Nanobody substitutions at the interface with an HTH luxR-type domain-containing protein

The target was an HTH luxR-type domain-containing protein from Streptosporangiaceae.

Target sequence: MSFSEVVARSEVARSEVVRKELDIERAGLTDDELLLLAELAKGVTVDRVGRRLDVSGRTVRRRLRGICDRIGVATAIEAVAWAARRRLI

Starting nanobody, numbered sequentially rather than by an antibody scheme: EVQLVESGGGLVQPGGSLRLSCAASGRTFSISTMGWFRQAPGQEREFVALISWSGSLTDYSDSAKGRFTISRDNAKNTVYLQMNSLKPEDTGVYFCAAERRGPGLKDYWGQGTQVTVSS

Folding the sequences together gives this model.
Amino acid sequence: MSFSEVVARSEVARSEVVRKELDIERAGLTDDELLLLAELAKGVTVDRVGRRLDVSGRTVRRRLRGICDRIGVATAIEAVAWAARRRLI
Amino acid sequence: EVQLVESGGGLVQPGGSLRLSCAASGRTFSISTMGWFRQAPGQEREFVALISWSGSLTDYSDSAKGRFTISRDNAKNTVYLQMNSLKPEDTGVYFCAAERRGPGLKDYWGQGTQVTVSS
């Protein structure tokens, strides 16, 4: 049974509120999305990030656009700064 | 990958206190919601407490509220559970866990530390 499942079993209504607040803290980003930002923070190109994550540069750019939209910024640099300020990376 | 190692368990009399520690290694500790869980013999694992990455959000089971406090020290990569006013019903193996978010990702679980509350 997963972390989230054990928590949810203990108190359904409160678990939903806590889960929502935890999502807000991270803007709903997954661990893989945070890993992508951490790689970019090293100052490497999008294509190099793609090779390190075993995905195409186009996929990296698409994921970055989704991350930026989710957290309300316009550029990859702003997304990296946002995550670094929150010590997520 | 992350390894979680719990410590601080032991035998204590009812009304006593214990402080559990969970030492984490690896890069993902700083982005994880961390939690404490417990399991008595023959019972399912149950939630005790959780704390967000920043420490700004905590939550407790009804049985833990008012007696237990979760905290974290990110400089030491460590999560704590201060347990006060312990009762025999608190007896069990206490596990630390790190939640992972994303498709196909699995949570990290420690091996557990025994807490026994007995006269």

All structures and changes in binding described here were computed, and none was measured.

1. The first round changed the binder's CDR2 from S to D at position 54 and from S to K at position 56. Computed binding went down, and the starting design remained the template. Both serines had formed hydrogen bonds with target E25. The variant had no reliable pose, but an aspartate beside that glutamate may have caused repulsion, although its effect could not be separated from that of the lysine.

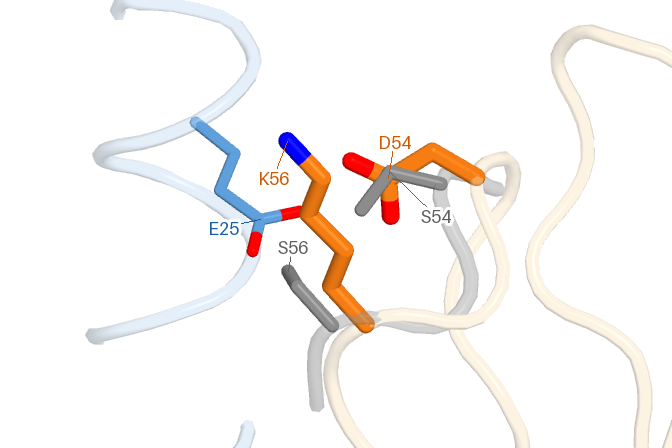
S to D at position 54 and S to K at position 56 beside target E25, with old side chains gray, new ones orange and target residues blue. In every panel, a dashed line is a polar contact in that particular model; the text goes by what most predictions agree on, which may be fewer bonds.

2. Three substitutions followed: S to I at position 32, L to V at 57 and R to Y at 100. The variant was predicted to bind worse and was set aside. In the template, S32 had no steady partner, L57 lay against target E21 and L22, and R100 formed a salt bridge with target D31. The new contacts were uncertain, but shorter reach at 57 and lost charge at 100 were plausible costs.

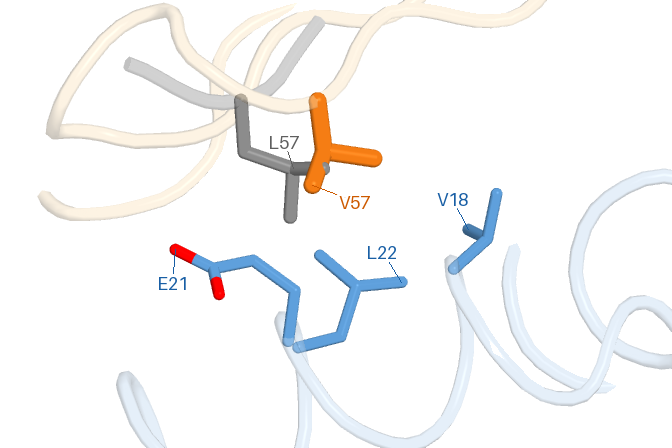
L to V at position 57, with target V18, E21 and L22.

3. Changing L to K at position 50 and S to Q at 54 was computed to be unfavorable, so neither was kept. Binder L50 had rested on target V7 and V18, while S54 bonded to target E25. No dependable structure emerged, though placing a charged lysine against two valines would be expected to carry a desolvation penalty.

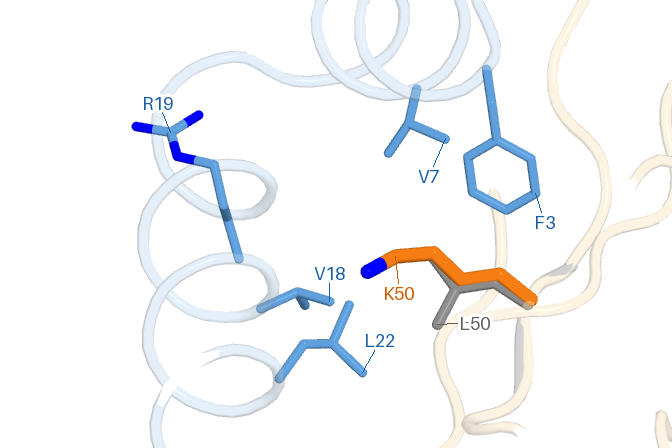
L to K at position 50, overlaid on the template pose, with target F3, V7, V18, R19 and L22.

4. This round combined G to M at position 35, D to T at 59 and R to L at 100. Computed binding fell sharply, and the template was retained. Binder G35 had only grazed target F3, whereas D59 and R100 formed salt bridges with target R14 and D31, respectively. The variant could not be placed reliably. It lacked both charges, and its methionine may also have crowded target F3.

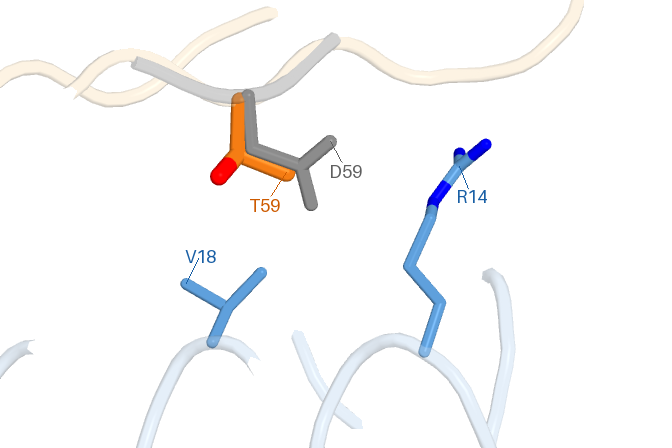
D to T at position 59, overlaid on the template pose, with target R14 and V18.

5. With I to L at position 31, L to V at 50 and R to K at 100, the binder was predicted to bind worse, and the set was dropped. Template I31 had contacted target D31, L34 and L88. Each substitution preserved chemical class, suggesting that shape or reach mattered at one or more positions, but no trustworthy pose showed where.

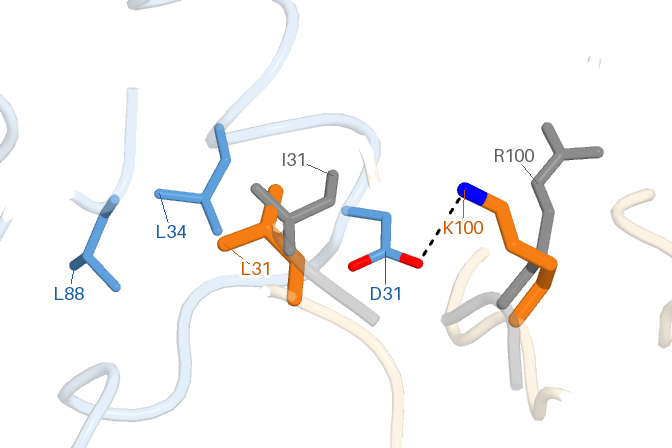
I to L at position 31 and R to K at position 100, with target D31, L34 and L88.

6. Next came W to F at position 53, L to R at 105 and D to A at 107. Together they were computed to be strongly unfavorable and were discarded. Binder W53 had covered target R86, R87 and L88, L105 had touched target D31, and D107 had hydrogen-bonded to the backbone of target F3. Alanine offered no side-chain acceptor for that bond, one possible explanation in the absence of a reliable structure.

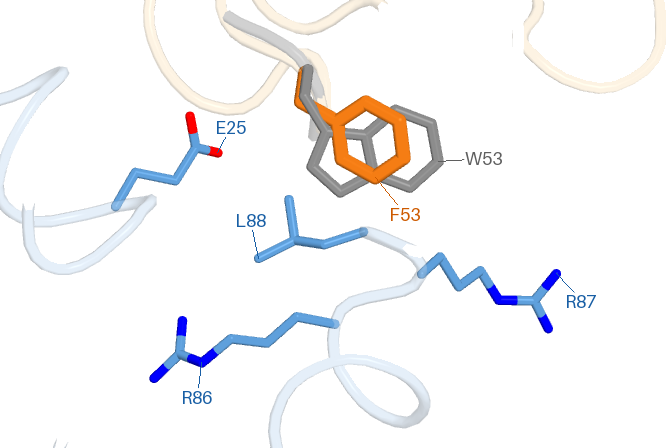
W to F at position 53, overlaid on the template pose, with target E25, R86, R87 and L88.

7. Substituting S to Y at position 52, L to I at 57 and D to G at 107 sent computed binding far down, leaving the template unchanged. The resulting geometry was uncertain. Binder S52 had hydrogen-bonded to target E25, and tyrosine may have been too large to do so, while glycine removed the side chain that had met target F3.

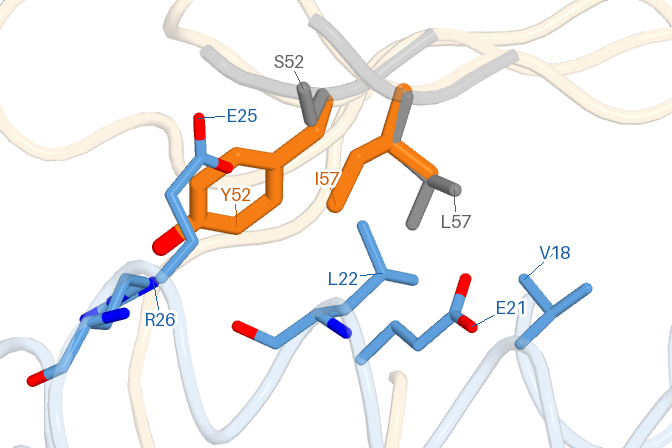
S to Y at position 52 and L to I at position 57, overlaid on the template pose, with target V18, E21, L22, E25 and R26.

8. The round introduced S to T at position 30, D to N at 59 and D to S at 107. This variant was predicted to bind worse and was not adopted. Binder S30 had scarcely reached target R87, while the aspartates had engaged target R14 and F3. Losing the salt bridge to R14 may have contributed, but the new pose was too uncertain to tell.

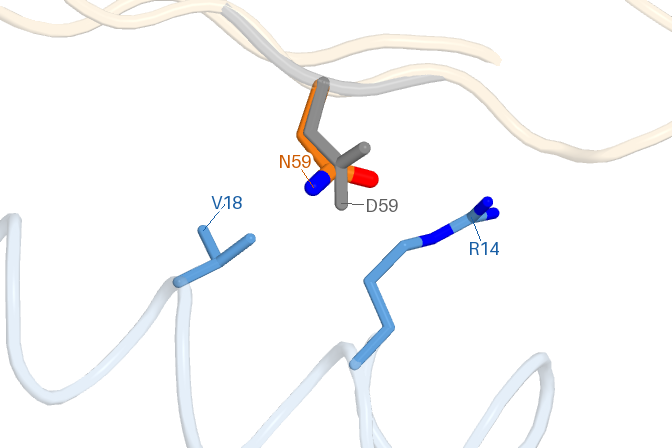
D to N at position 59, overlaid on the template pose, with target R14 and V18.

9. W to F at position 53 was paired with L to I at 57. Computed binding went up greatly, and this variant became the template. Where W53 had contacted target R86, R87 and L88, the smaller ring lay against E25 and L88. Binder I57 kept the contacts with target E21 and L22 and added E25, although the backbone of binder R45 lost its hydrogen bond to target R9. A closer fit around target E25 may explain the gain. Both substitutions had appeared separately in rounds 6 and 7, suggesting that their companions had caused those losses.

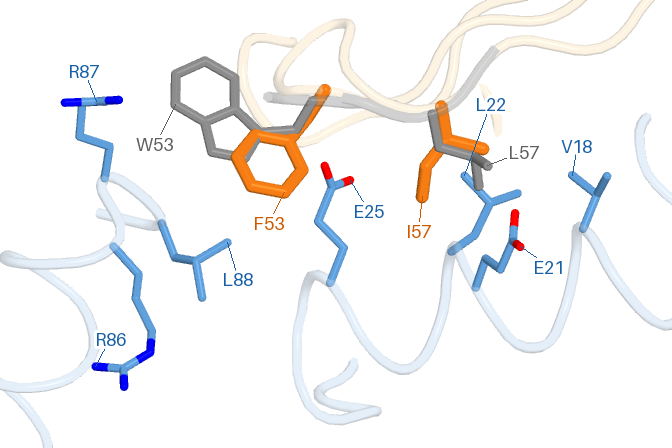
W to F at position 53 and L to I at position 57, with target V18, E21, L22, E25, R86, R87 and L88.

10. CDR2 then received F to Y at position 53, S to R at 54 and D to M at 59. The combination was computed to be favorable and was carried forward. Binder Y53 added contact with target R26 and a hydrogen bond to the R86 backbone. Binder R54 leaned on target E25 without the serine's hydrogen bond. Methionine removed a negative charge near target E11 and extended the contacts from R14 and V18 to include V7, E11 and S15. These gains apparently outweighed the loss of binder L50's contact with target V18 and R100's salt bridge with target D31.

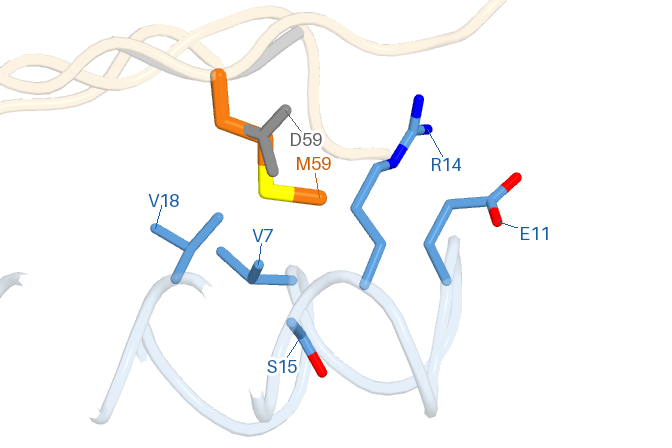
D to M at position 59, with target V7, E11, R14, S15 and V18.

11. A variant with R to G at position 54 and M to D at 59 was predicted to bind much worse, so the template stood. Glycine hardly reached target E25. Aspartate formed a salt bridge with target R14 but covered only R14 and V18. Binder Y53 also lost its contact with target E25 and its bond to the R86 backbone. The ion pair seemed insufficient to offset these losses.

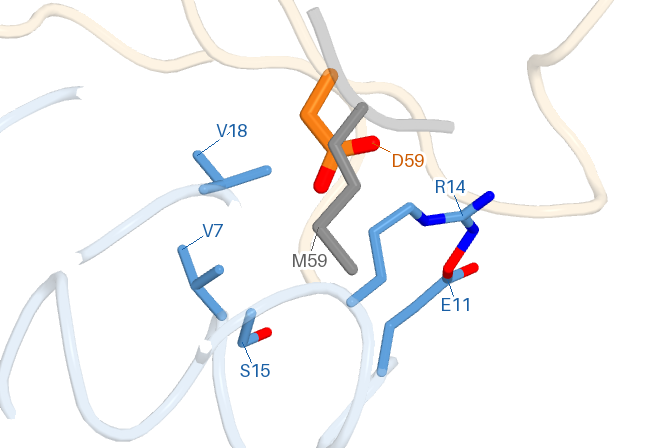
M to D at position 59, with target V7, E11, R14, S15 and V18.

12. The substitutions here were I to Y at position 31 and D to S at 107. Computed binding rose, and both entered the template. Binder Y31 kept the backbone hydrogen bond to target R26 and the contact with L34, leaving L88 and reaching D31, L35 and A38, a largely nonpolar helical surface suited to a ring. Binder S107 preserved the bond to the target F3 backbone and touched S2. Elsewhere, binder S32 gained a hydrogen bond to target D31, and Y53 switched its backbone partner from target R86 to L88. Neither substitution could be credited alone.

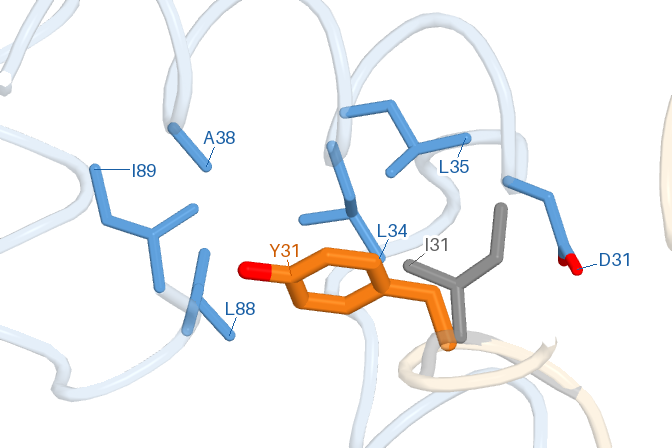
I to Y at position 31, with the old binder overlaid on the new pose beside target D31, L34, L35, A38, L88 and I89.

13. Changing S to G at position 32 and R to S at 54 was computed to be highly unfavorable, and the pair was rejected. In the current template, S32 hydrogen-bonded to target D31, while R54 lay against target E25 and R87 and bonded to the backbones of R86 and R87. The variant's placement was unresolved, but glycine lacked the hydroxyl and serine probably lacked the reach to maintain these interactions.

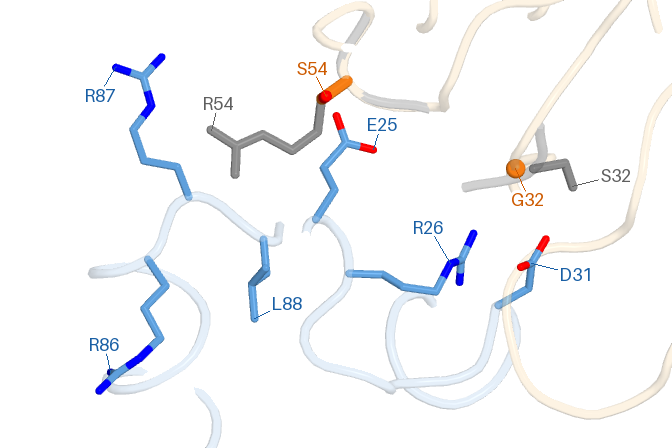
R to S at position 54 and S to G at position 32, overlaid on the template pose, with target E25, R26, D31, R86, R87 and L88.

14. After Y to F at position 31, L to I at 50 and I to M at 57, computed binding dropped steeply, and none was retained. Binder F31 kept the tyrosine's contacts and added target I89. Binder I50 lost target V7, and M57 gave up target E21 and E25 while gaining V18. The salt bridge between binder E99 and target R19 also disappeared. These changes pointed toward poorer CDR2 packing and the lost ion pair, without excluding a role for the tyrosine hydroxyl.

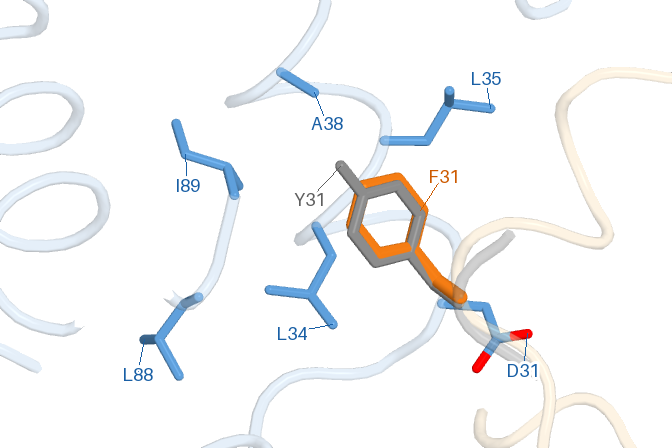
Y to F at position 31, with target D31, L34, L35, A38, L88 and I89.

15. This round made R to S at position 54, M to D at 59 and R to Y at 100. The product was predicted to bind far worse than the template and did not replace it. Binder M59 had contacted target E11, R14 and V18, and R100 now formed a salt bridge with target D32. No credible pose was obtained, but removing two arginines and adding an aspartate plausibly suited the nearby acidic target residues poorly.

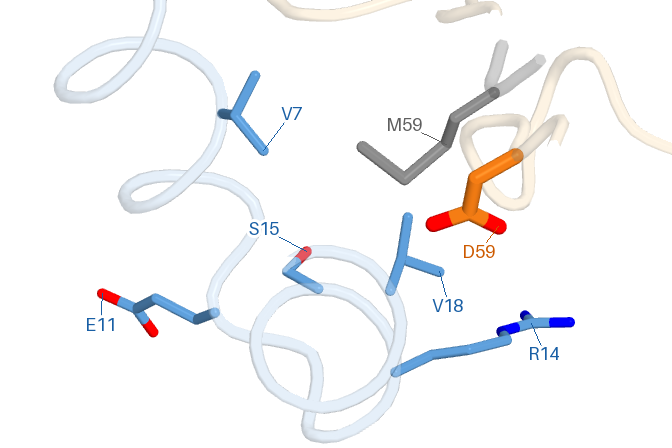
M to D at position 59, beside target V7, E11, R14, S15 and V18.

16. Y to K at position 31, Y to R at 53 and S to D at 56 were introduced together. They were computed to be very unfavorable, and the template was kept. The two binder tyrosines had between them covered target L34, L35, A38 and L88, and S56 had bonded to target E25. Although the new contacts could not be established, charged side chains probably matched that nonpolar surface badly, and aspartate may have repelled E25.

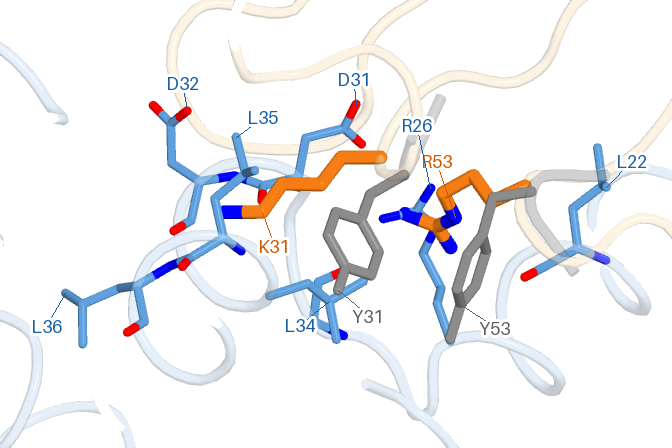
Y to R at position 53 and Y to K at position 31, overlaid on the template pose, with target L22, R26, L29, D31, D32, L34, L35 and L36.

The best design was that of round 12, which was predicted to bind far better than the starting nanobody and had a confidently modelled interface. It differed from the start in carrying Y31, Y53, R54, I57, M59 and S107.

Final sequence: EVQLVESGGGLVQPGGSLRLSCAASGRTFSYSTMGWFRQAPGQEREFVALISYRGSITMYSDSAKGRFTISRDNAKNTVYLQMNSLKPEDTGVYFCAAERRGPGLKSYWGQGTQVTVSS

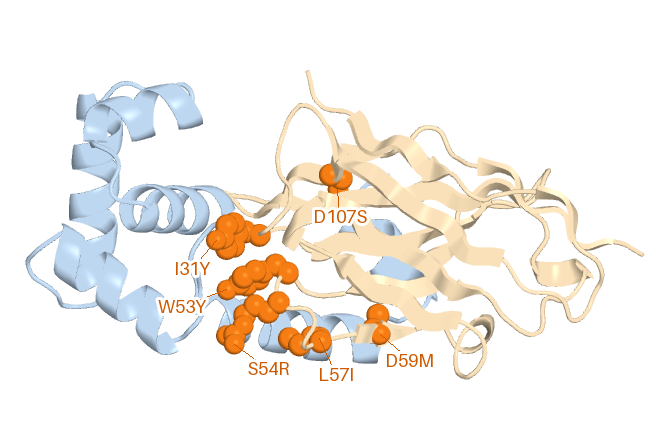
The final complex, with the target pale blue, the binder pale orange and side chains that differ from the start as orange spheres.

Overall, the predictions favored tyrosines at binder positions 31 and 53, over the surface formed by target L34, L35, A38 and L88. Around target E25, they favored small hydrogen-bond donors at binder positions 52 and 56, isoleucine at 57, and an arginine at 54 long enough to reach the backbone of target R86 and R87. Near target E11, designs with methionine at 59 outperformed those with aspartate. Binder F37, F47, L50 and W109 supplied hydrophobic cover for target F3, V6 and V7, while S32 and S107 provided hydrogen bonds. Binder E99, R100 and R101 paired with the opposite charges of target R19, D32 and D23, respectively.

The predictions disfavored sets that put acidic residues beside target E25, placed charges on nonpolar patches, enlarged binder position 52 or removed the hydrogen-bonding side chain at 32 or 107. Because every round changed several residues, these preferences remained inferences from combinations, and a substitution from an unfavorable set could still belong in a favorable one.